# Fitting a helical minibinder to a glyoxalase

Our target is a glyoxalase from Clostridioides mangenotii: MKFSGSLISVKDINVSRTFYEDLFGLKVGFDFGINIGFDCGLSLQQDFDWLVGLNKEEIKYKTNNFELYFETEDLEGFIDRLKNYPDITILHDVKSYDWGQRVVRFYDLDWHIIEVGESMASIVRRFLKQGLSIQETADRSQHSIEFVKSCIE

Our starting design is a minibinder of 71 residues: SENMTIEELEEYIEKQAKQLEYAAKGLEKLLEKVKNSDDPERNERMLSMAMRIFGIFKEKLEEAIEEYENQ

The two are predicted to dock like this:
């Protein structure tokens, strides 16, 4: 089995393309008008009901039953860009996990939950910069010593 | 939906044909990107996804034409 991507329902393909390009820096791989695929494997579908053979009323929004997960090297910079979208609904403000990762969750334009979190390498580098040893960083971040060493380079 | 009028089917077919034409142009642009790329894993993923969606768009048009011919 190979996971090859995801397809999400959007009401306005052009507005959603711009949203994902501008906010996440995604690159369009193909553009079929009402279907747009990004190089990363996320795709957008306007008229999703038509594509999959459902009635339009069967397409549900704000289902709160899945998320898209992204990692960033600059969470503060991302949050600043997110402020350019005042109509976006924040699910929760910045949250810290026990392994040191900070994340934020919000809804996209079509009410899909998006989680944006710090990359694992950035977490490790932050602990090392704070003066933790390689072993302390591995324990605190819940990653292997080998992974922690790989982040120093 | 089933039981479209013949006029509704004609309009639908025209819309689907234009949509498939646009998708064909998009596939052409993807092939140009693939030619200029040295990332085989990304190229395979993009081609596979794009060809699947193109096939679905084509199937939608074929189904509509079959329904029209059965009027």
């Amino acid at each position: 089995m190979k996971f090859s991507g995801s397809l999400i329902s959007v009401k306005d393909i052009n507005v959603s393309r711009t949203f994902y390009e501008d906010l996440f820096g995604l690159k369009v791989g193909f553009d079929f008008g009402i279907n747009i695929g990004f190089d990363c494997g996320l795709s957008l579908q306007q008229d999703f009901d038509w594509l999959v053979g459902l009635n339009k009323e069967e397409i549900k929004y704000k289902t709160n039953n899945f998320e898209l997960y992204f990692e960033t090297e600059d969470l503060e910079g991302f949050i600043d860009r997110l402020k350019n979208y005042p109509d976006i609904t924040i699910l929760h403000d910045v949250k810290s996990y026990d392994w040191g990762q900070r994340v934020v969750r919000f809804y996209d334009l079509d009410w899909h939950i998006i989680e944006v979190g710090e990359s694992m390498a950035s977490i490790v580098r932050r602990f090392l910069k704070q003066g933790l040893s390689i072993q302390e960083t591995a324990d605190r971040s819940q990653h292997s010593i080998e992974f922690v060493k790989s982040c120093i380079e | 939906s089933e039981n479209m009028t013949i006029e509704e089917l004609e309009e639908y077919i025209e819309k689907q044909a234009k949509q498939l034409e646009y998708a064909a142009k998009g596939l052409e642009k993807l092939l140009e990107k693939v030619k200029n790329s040295d990332d085989p894993e990304r190229n395979e993923r993009m081609l596979s996804m794009a060809m699947r969606i193109f096939g679905i768009f084509k199937e939608k048009l074929e189904e509509a034409i079959e329904e029209y011919e059965n009027q």

Let's begin with the site. A strand and loop of the target present Phe30, Phe32 and Ile34, with acidic Asp39 to one side and a helix carrying Trp50 and Leu51 to the other. The binder lays two helices across this surface, and each variant is made from, and compared with, the best design so far. All the structures and outcomes we discuss are predicted by computation, with nothing measured in the laboratory.

## Around Trp50 and the edges of the site

We begin with Q16N, which is predicted to destabilize the complex. Gln16, on the binder's first helix, rests against the target's Trp50. The shorter asparagine makes a hydrogen bond to that tryptophan but gives up the packing, apparently a poor exchange.

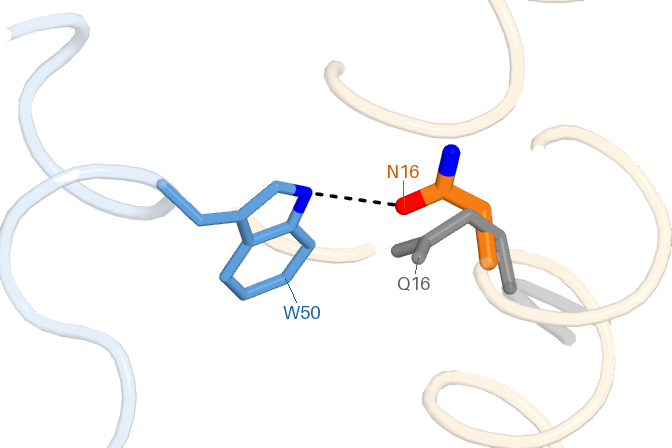
Q16N beside the target's Trp50, with the old side chain in gray, the new one in orange and the target in blue. Dashes in these pictures mark polar contacts in a single prediction; the discussion ignores those that don't recur across predictions.

On the second helix, R42Q+F54L+F57Y also lowers the predicted stability. Tyr57 keeps the old phenylalanine's contacts and adds a hydrogen bond to the target's Gln45. However, binder position 42 trades its salt bridge with target Asp39 for a backbone hydrogen bond, and position 54 nearly lets go of target Phe32. The lost aromatic packing may matter, though we cannot separate the substitutions.

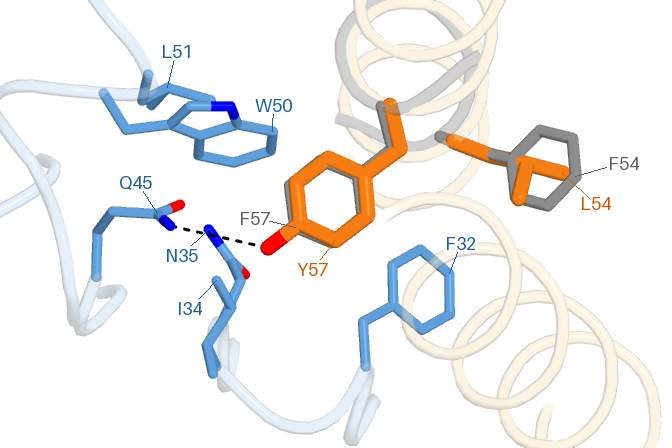
F57Y and F54L, with target residues including Phe32, Gln45, Trp50 and Leu51.

Next comes E44Q, and the modelled complex is destabilized. The binder's Glu44 only grazes the target's Lys2, and glutamine finds no lasting partner. The binder's Met49 also loses its packing against target Phe30, but the contacts do not tell us why.

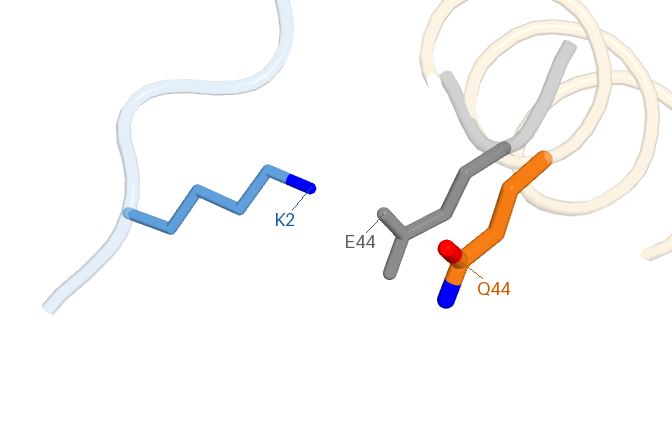
E44Q, shown with the target's Lys2.

## Across the Phe30 and Phe32 patch and its flanks

A23L+F54M+K60S is predicted to destabilize the complex greatly. Originally, the binder's Ala23 and Phe54 both meet target Phe32, while its Lys60 lies against target Trp50 and Leu51 and hydrogen bonds to their backbone. The variant cannot be placed reliably on the target, so we have no new contacts to interpret.

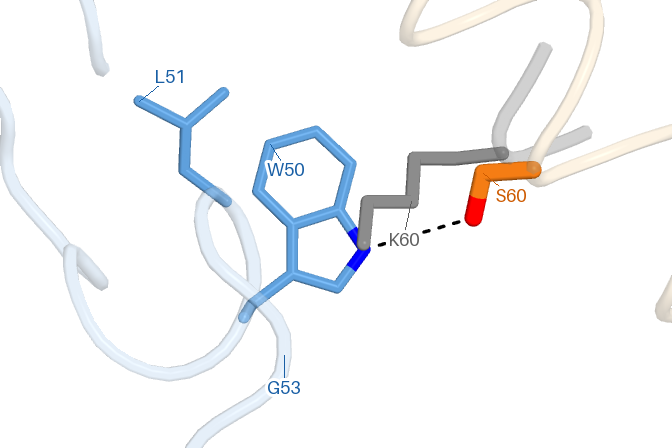
K60S near the target's Trp50, Leu51 and Gly53.

With Y12E+L30Y+I56T, the prediction is a less stable complex. The binder's Tyr30 still covers target Phe30 and also reaches Gly29, and its Thr56 still meets target Leu51. The clearest loss is at binder position 12, where glutamate gives up the tyrosine's packing and hydrogen bond with target Trp50. That is a plausible cause, though it is not isolated.

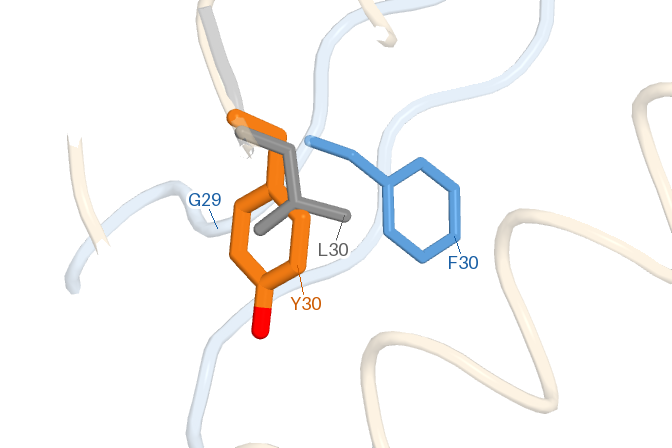
L30Y beside the target's Gly29 and Phe30.

Y12R+A23P+R45K strongly destabilizes the computed complex, leaving the binder's position uncertain. The original side chains engage the target's Trp50, Phe32 and Asp39 backbone, respectively. Proline is a natural suspect, because it lacks the backbone hydrogen that a helix needs, but any of these substitutions could contribute.

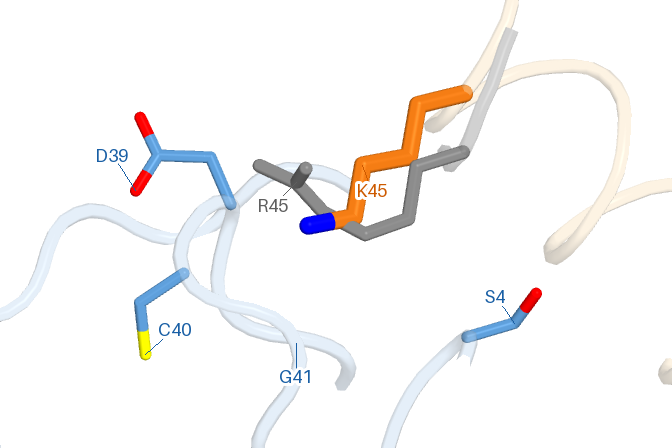
R45K with the target's Ser4, Asp39, Cys40 and Gly41.

Now take L30Q alone: the predicted destabilization is large. The binder's Leu30 sits against the target's Phe30, and with glutamine there, no dependable binding arrangement emerges. Since tyrosine preserves that contact in the earlier variant, we can infer that this position needs a substantial nonpolar surface.

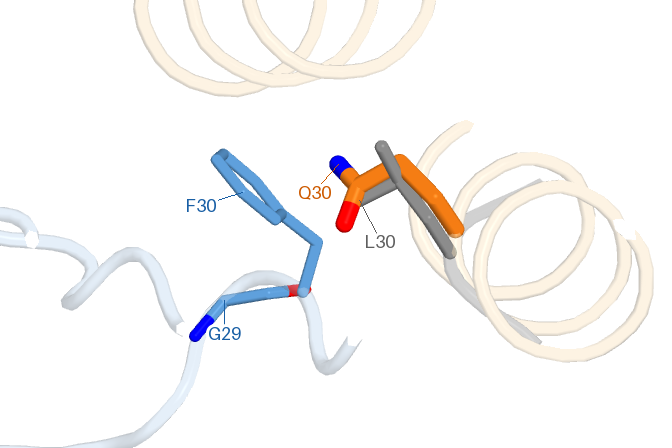
L30Q beside the target's Gly29 and Phe30.

For L27E+R45Q+F54S, predicted stability falls steeply. The binder's Leu27 and Phe54 normally cover target Phe32, while its Arg45 hydrogen bonds to the backbone of target Asp39. The new model is too uncertain to show contacts, but surrounding a phenylalanine with charged and polar groups probably removes useful hydrophobic burial.

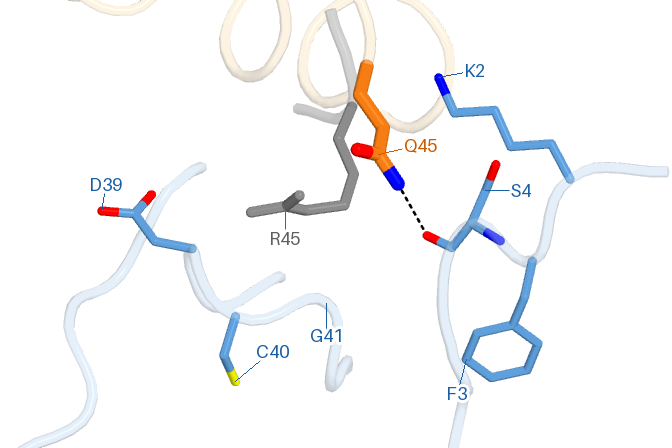
R45Q with target residues including Ser4, Asp39, Cys40 and Gly41.

A23L by itself is predicted to destabilize the complex severely. The binder's small Ala23 fits against target Phe32, whereas the leucine variant finds no convincing fit. Both side chains are nonpolar, so the likely problem is room. This substitution could also suffice to explain the earlier result with A23L+F54M+K60S.

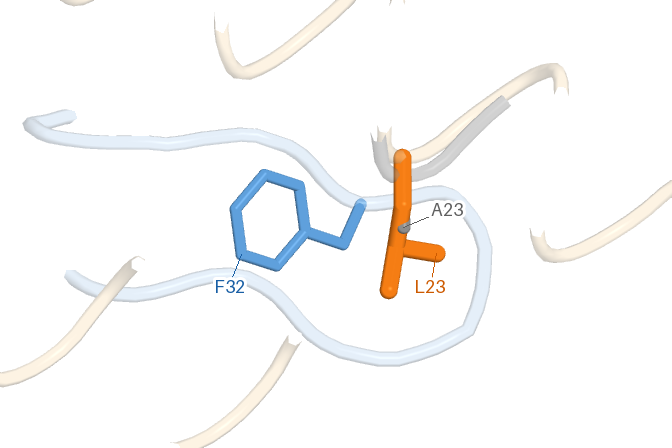
A23L next to the target's Phe32.

## The Asp39 side

Q19V+R42N+M46R is expected to destabilize the complex. Binder position 19 keeps its contact with target Ile34, while position 42 loses its salt bridge to target Asp39. The binder's Arg46 takes over that bridge, but its Met49 and Ile56 come away from target Phe30 and Leu51. The relocated charge pair seemingly cannot make up for the lost packing.

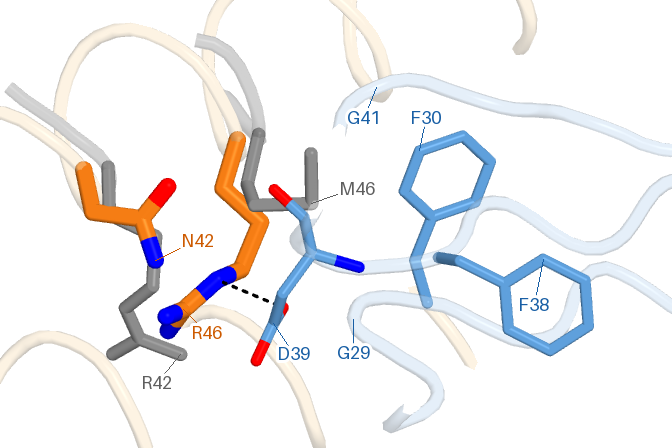
M46R and R42N, with target residues including Gly29, Phe30, Phe38 and Asp39.

R42H is predicted to stabilize the complex, and this variant replaces the starting sequence as the best design so far. Histidine stays against target Asp39 without the arginine's salt bridge, and the binder's Met46 loses contact with target Phe38. The bridge thus appears dispensable, although these contacts do not explain the gain.

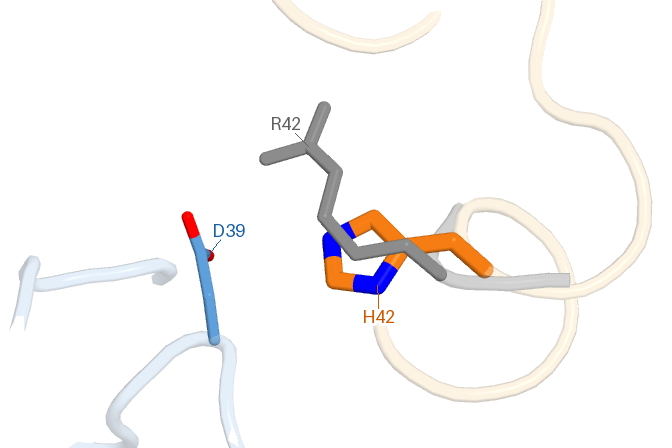
R42H beside the target's Asp39.

## Along both binder helices

With K15S+L27K+K60E, the modelled complex is greatly destabilized, and the binder has no well-defined placement. Beforehand, its Lys15 only brushes target Asp47, its Leu27 covers target Phe32, and its Lys60 lies along target Trp50 and Leu51. Both variants that put a charge at position 27 fare badly, which suggests a need for hydrophobicity, though neither tests it alone.

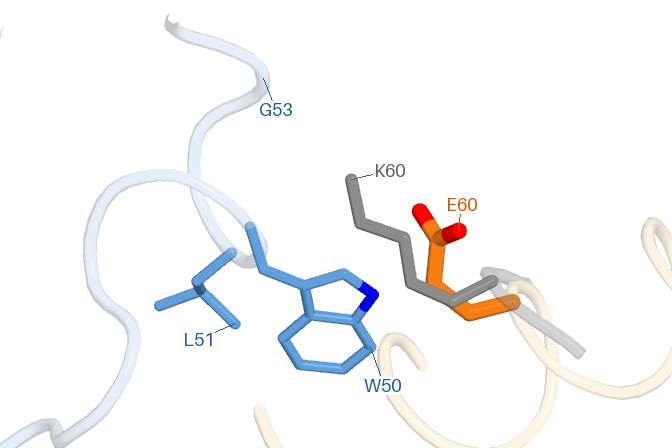
K60E near the target's Trp50, Leu51 and Gly53.

E10K leaves the predicted stability essentially unchanged. Neither glutamate nor lysine makes a persistent target contact from this spot on the first helix, which probably explains the indifference to charge. We keep Glu10 in the binder.

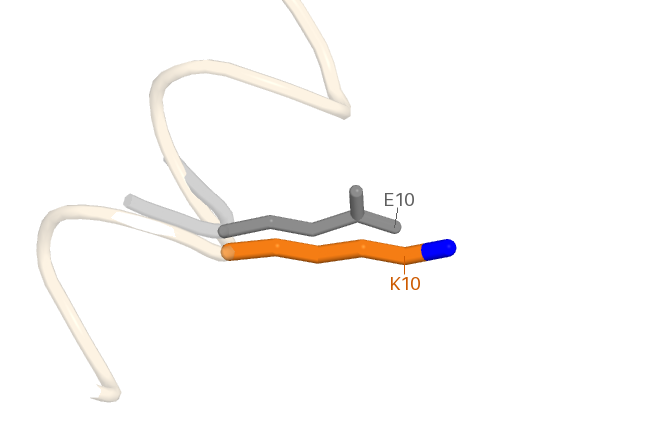
E10K, with no target residue close enough to be drawn.

M46Y+F54M+I56M brings a large predicted destabilization. In the best design so far, Met46 lies over the target's Gly29, Phe30 and Asp39, while binder Phe54 and Ile56 meet target Phe32 and Leu51. A bulky ring at 46 or a missing ring at 54 might spoil the fit, but there is no trustworthy structure to check.

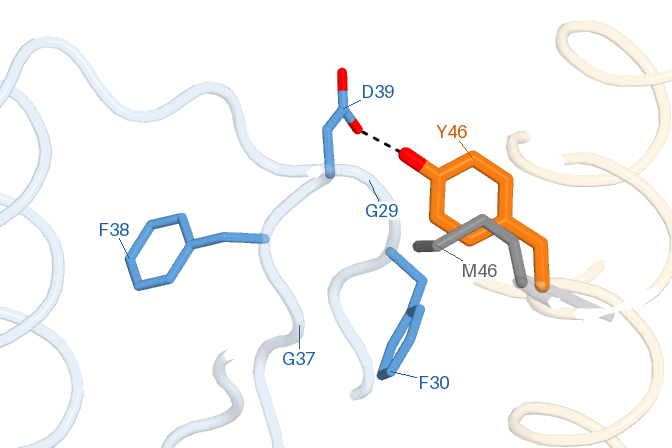
M46Y with target residues including Gly29, Phe30, Phe38 and Asp39.

## Between Trp50 and Asp39

Q16S+Q19Y+M46L stabilizes the computed complex, and we carry all three substitutions forward. The binder's Ser16 keeps glutamine's packing against target Trp50 and adds a hydrogen bond, where asparagine offers only the bond. Binder Gln19 by now hardly reaches the target, whereas Tyr19 spreads across the target's Ile34, Asp47 and Trp50 and hydrogen bonds to Asp47. A ring tipped with a hydroxyl seems well suited to that mixed surface.

There are losses too. The binder's Leu46 retains only the contact with target Gly29, its Tyr12 loses the hydrogen bond to target Trp50, and its Tyr22 loosens from target Phe32 and Gly33. The credit belongs to the combination.

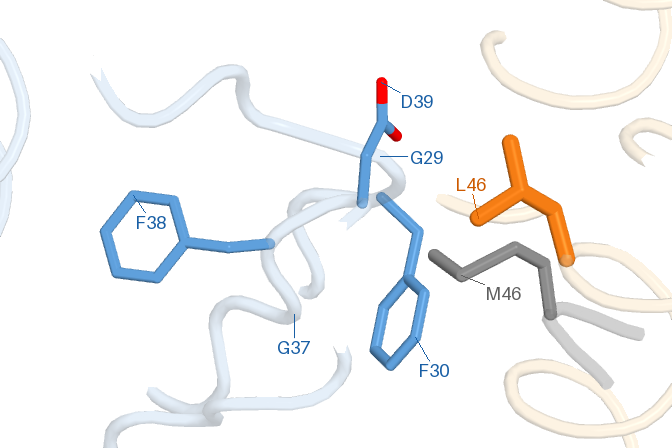
M46L with target residues including Gly29, Phe30, Phe38 and Asp39.

Y22D+H42L+K60I is predicted to stabilize the complex further, giving a new best design so far. Binder position 22 is marginal before and after, and Leu42 keeps histidine's contact with target Asp39. The binder's Ile60 gives up a backbone hydrogen bond but still covers target Trp50 and Leu51, plausibly a better setting for a nonpolar side chain. Elsewhere, binder Lys33 gains a salt bridge to target Asp39, while binder Ile53 slips off target Phe30. Again, we cannot single out one cause.

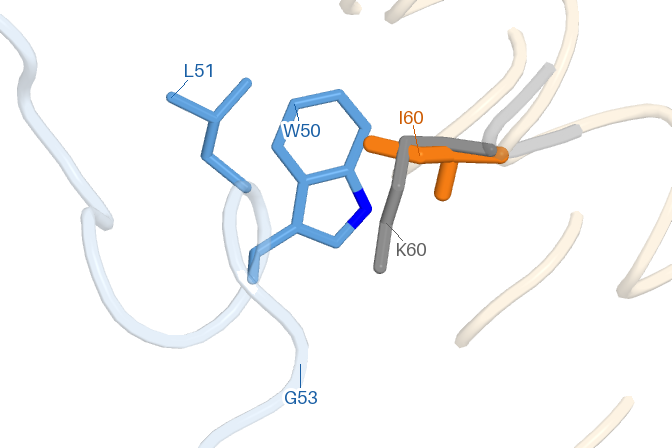
K60I near the target's Trp50, Leu51 and Gly53.

For S16I+D22V+L42Y, the prediction is a sharply destabilized complex. The binder's Ile16 touches target Trp50 without serine's hydrogen bond, its Val22 remains peripheral, and its Tyr42 adds a hydrogen bond to target Asp39. Binder Tyr12, Ile53 and Ile56 regain contacts, but Tyr19 loses its hydrogen bond to target Asp47, and Lys33 its bridge to target Asp39. Those polar links may be worth more than the contacts gained.

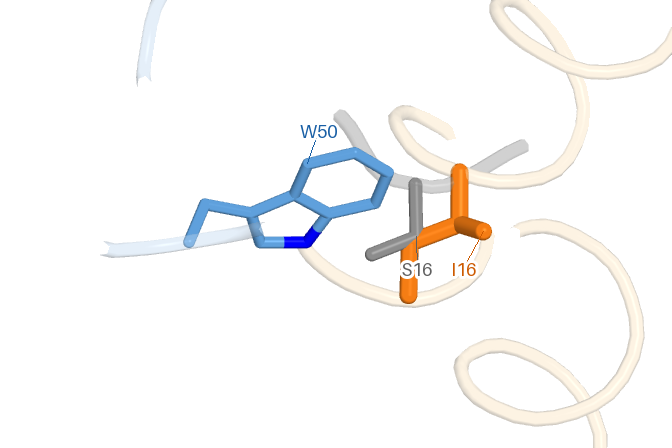
S16I beside the target's Trp50.

## The interface as a whole

The best design overall carries Q16S+Q19Y+Y22D+R42L+M46L+K60I and is predicted to form a far more stable complex than the starting design, with a confidently modelled interface.

Here is its sequence: SENMTIEELEEYIEKSAKYLEDAAKGLEKLLEKVKNSDDPELNERLLSMAMRIFGIFKEILEEAIEEYENQ

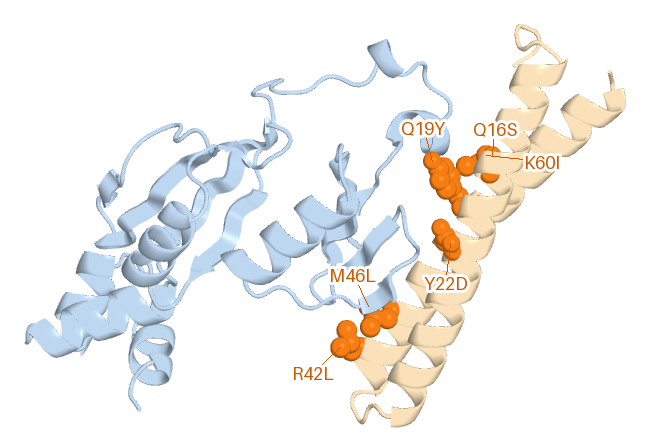
The whole final complex, with the target in pale blue, the binder in pale orange and the side chains that differ from the start as orange spheres.

So what does this target want? The predictions favor a hydrophobic center, with the binder's Ala23, Leu27, Leu30, Met49, Ala50 and Ile53 covering target Phe30 and Phe32. Single substitutions give the clearest guidance here: keep position 23 small and position 30 nonpolar.

Around target Trp50 and Leu51, the favored design has aromatic side chains at binder positions 12 and 57, a small hydrogen-bonding one at 16 and a nonpolar one at 60, with a tyrosine at 19 reaching target Asp47. These preferences come mostly from combined substitutions. Near target Asp39, it has leucines at binder positions 42 and 46, leaving the polar contacts to the binder's Lys33 and Arg45.

The predictions argue against leucine or proline at binder position 23 and glutamine at 30 and, less directly, against charging position 27 or replacing Phe54. They also caution against giving up close packing just to gain a hydrogen bond or a salt bridge.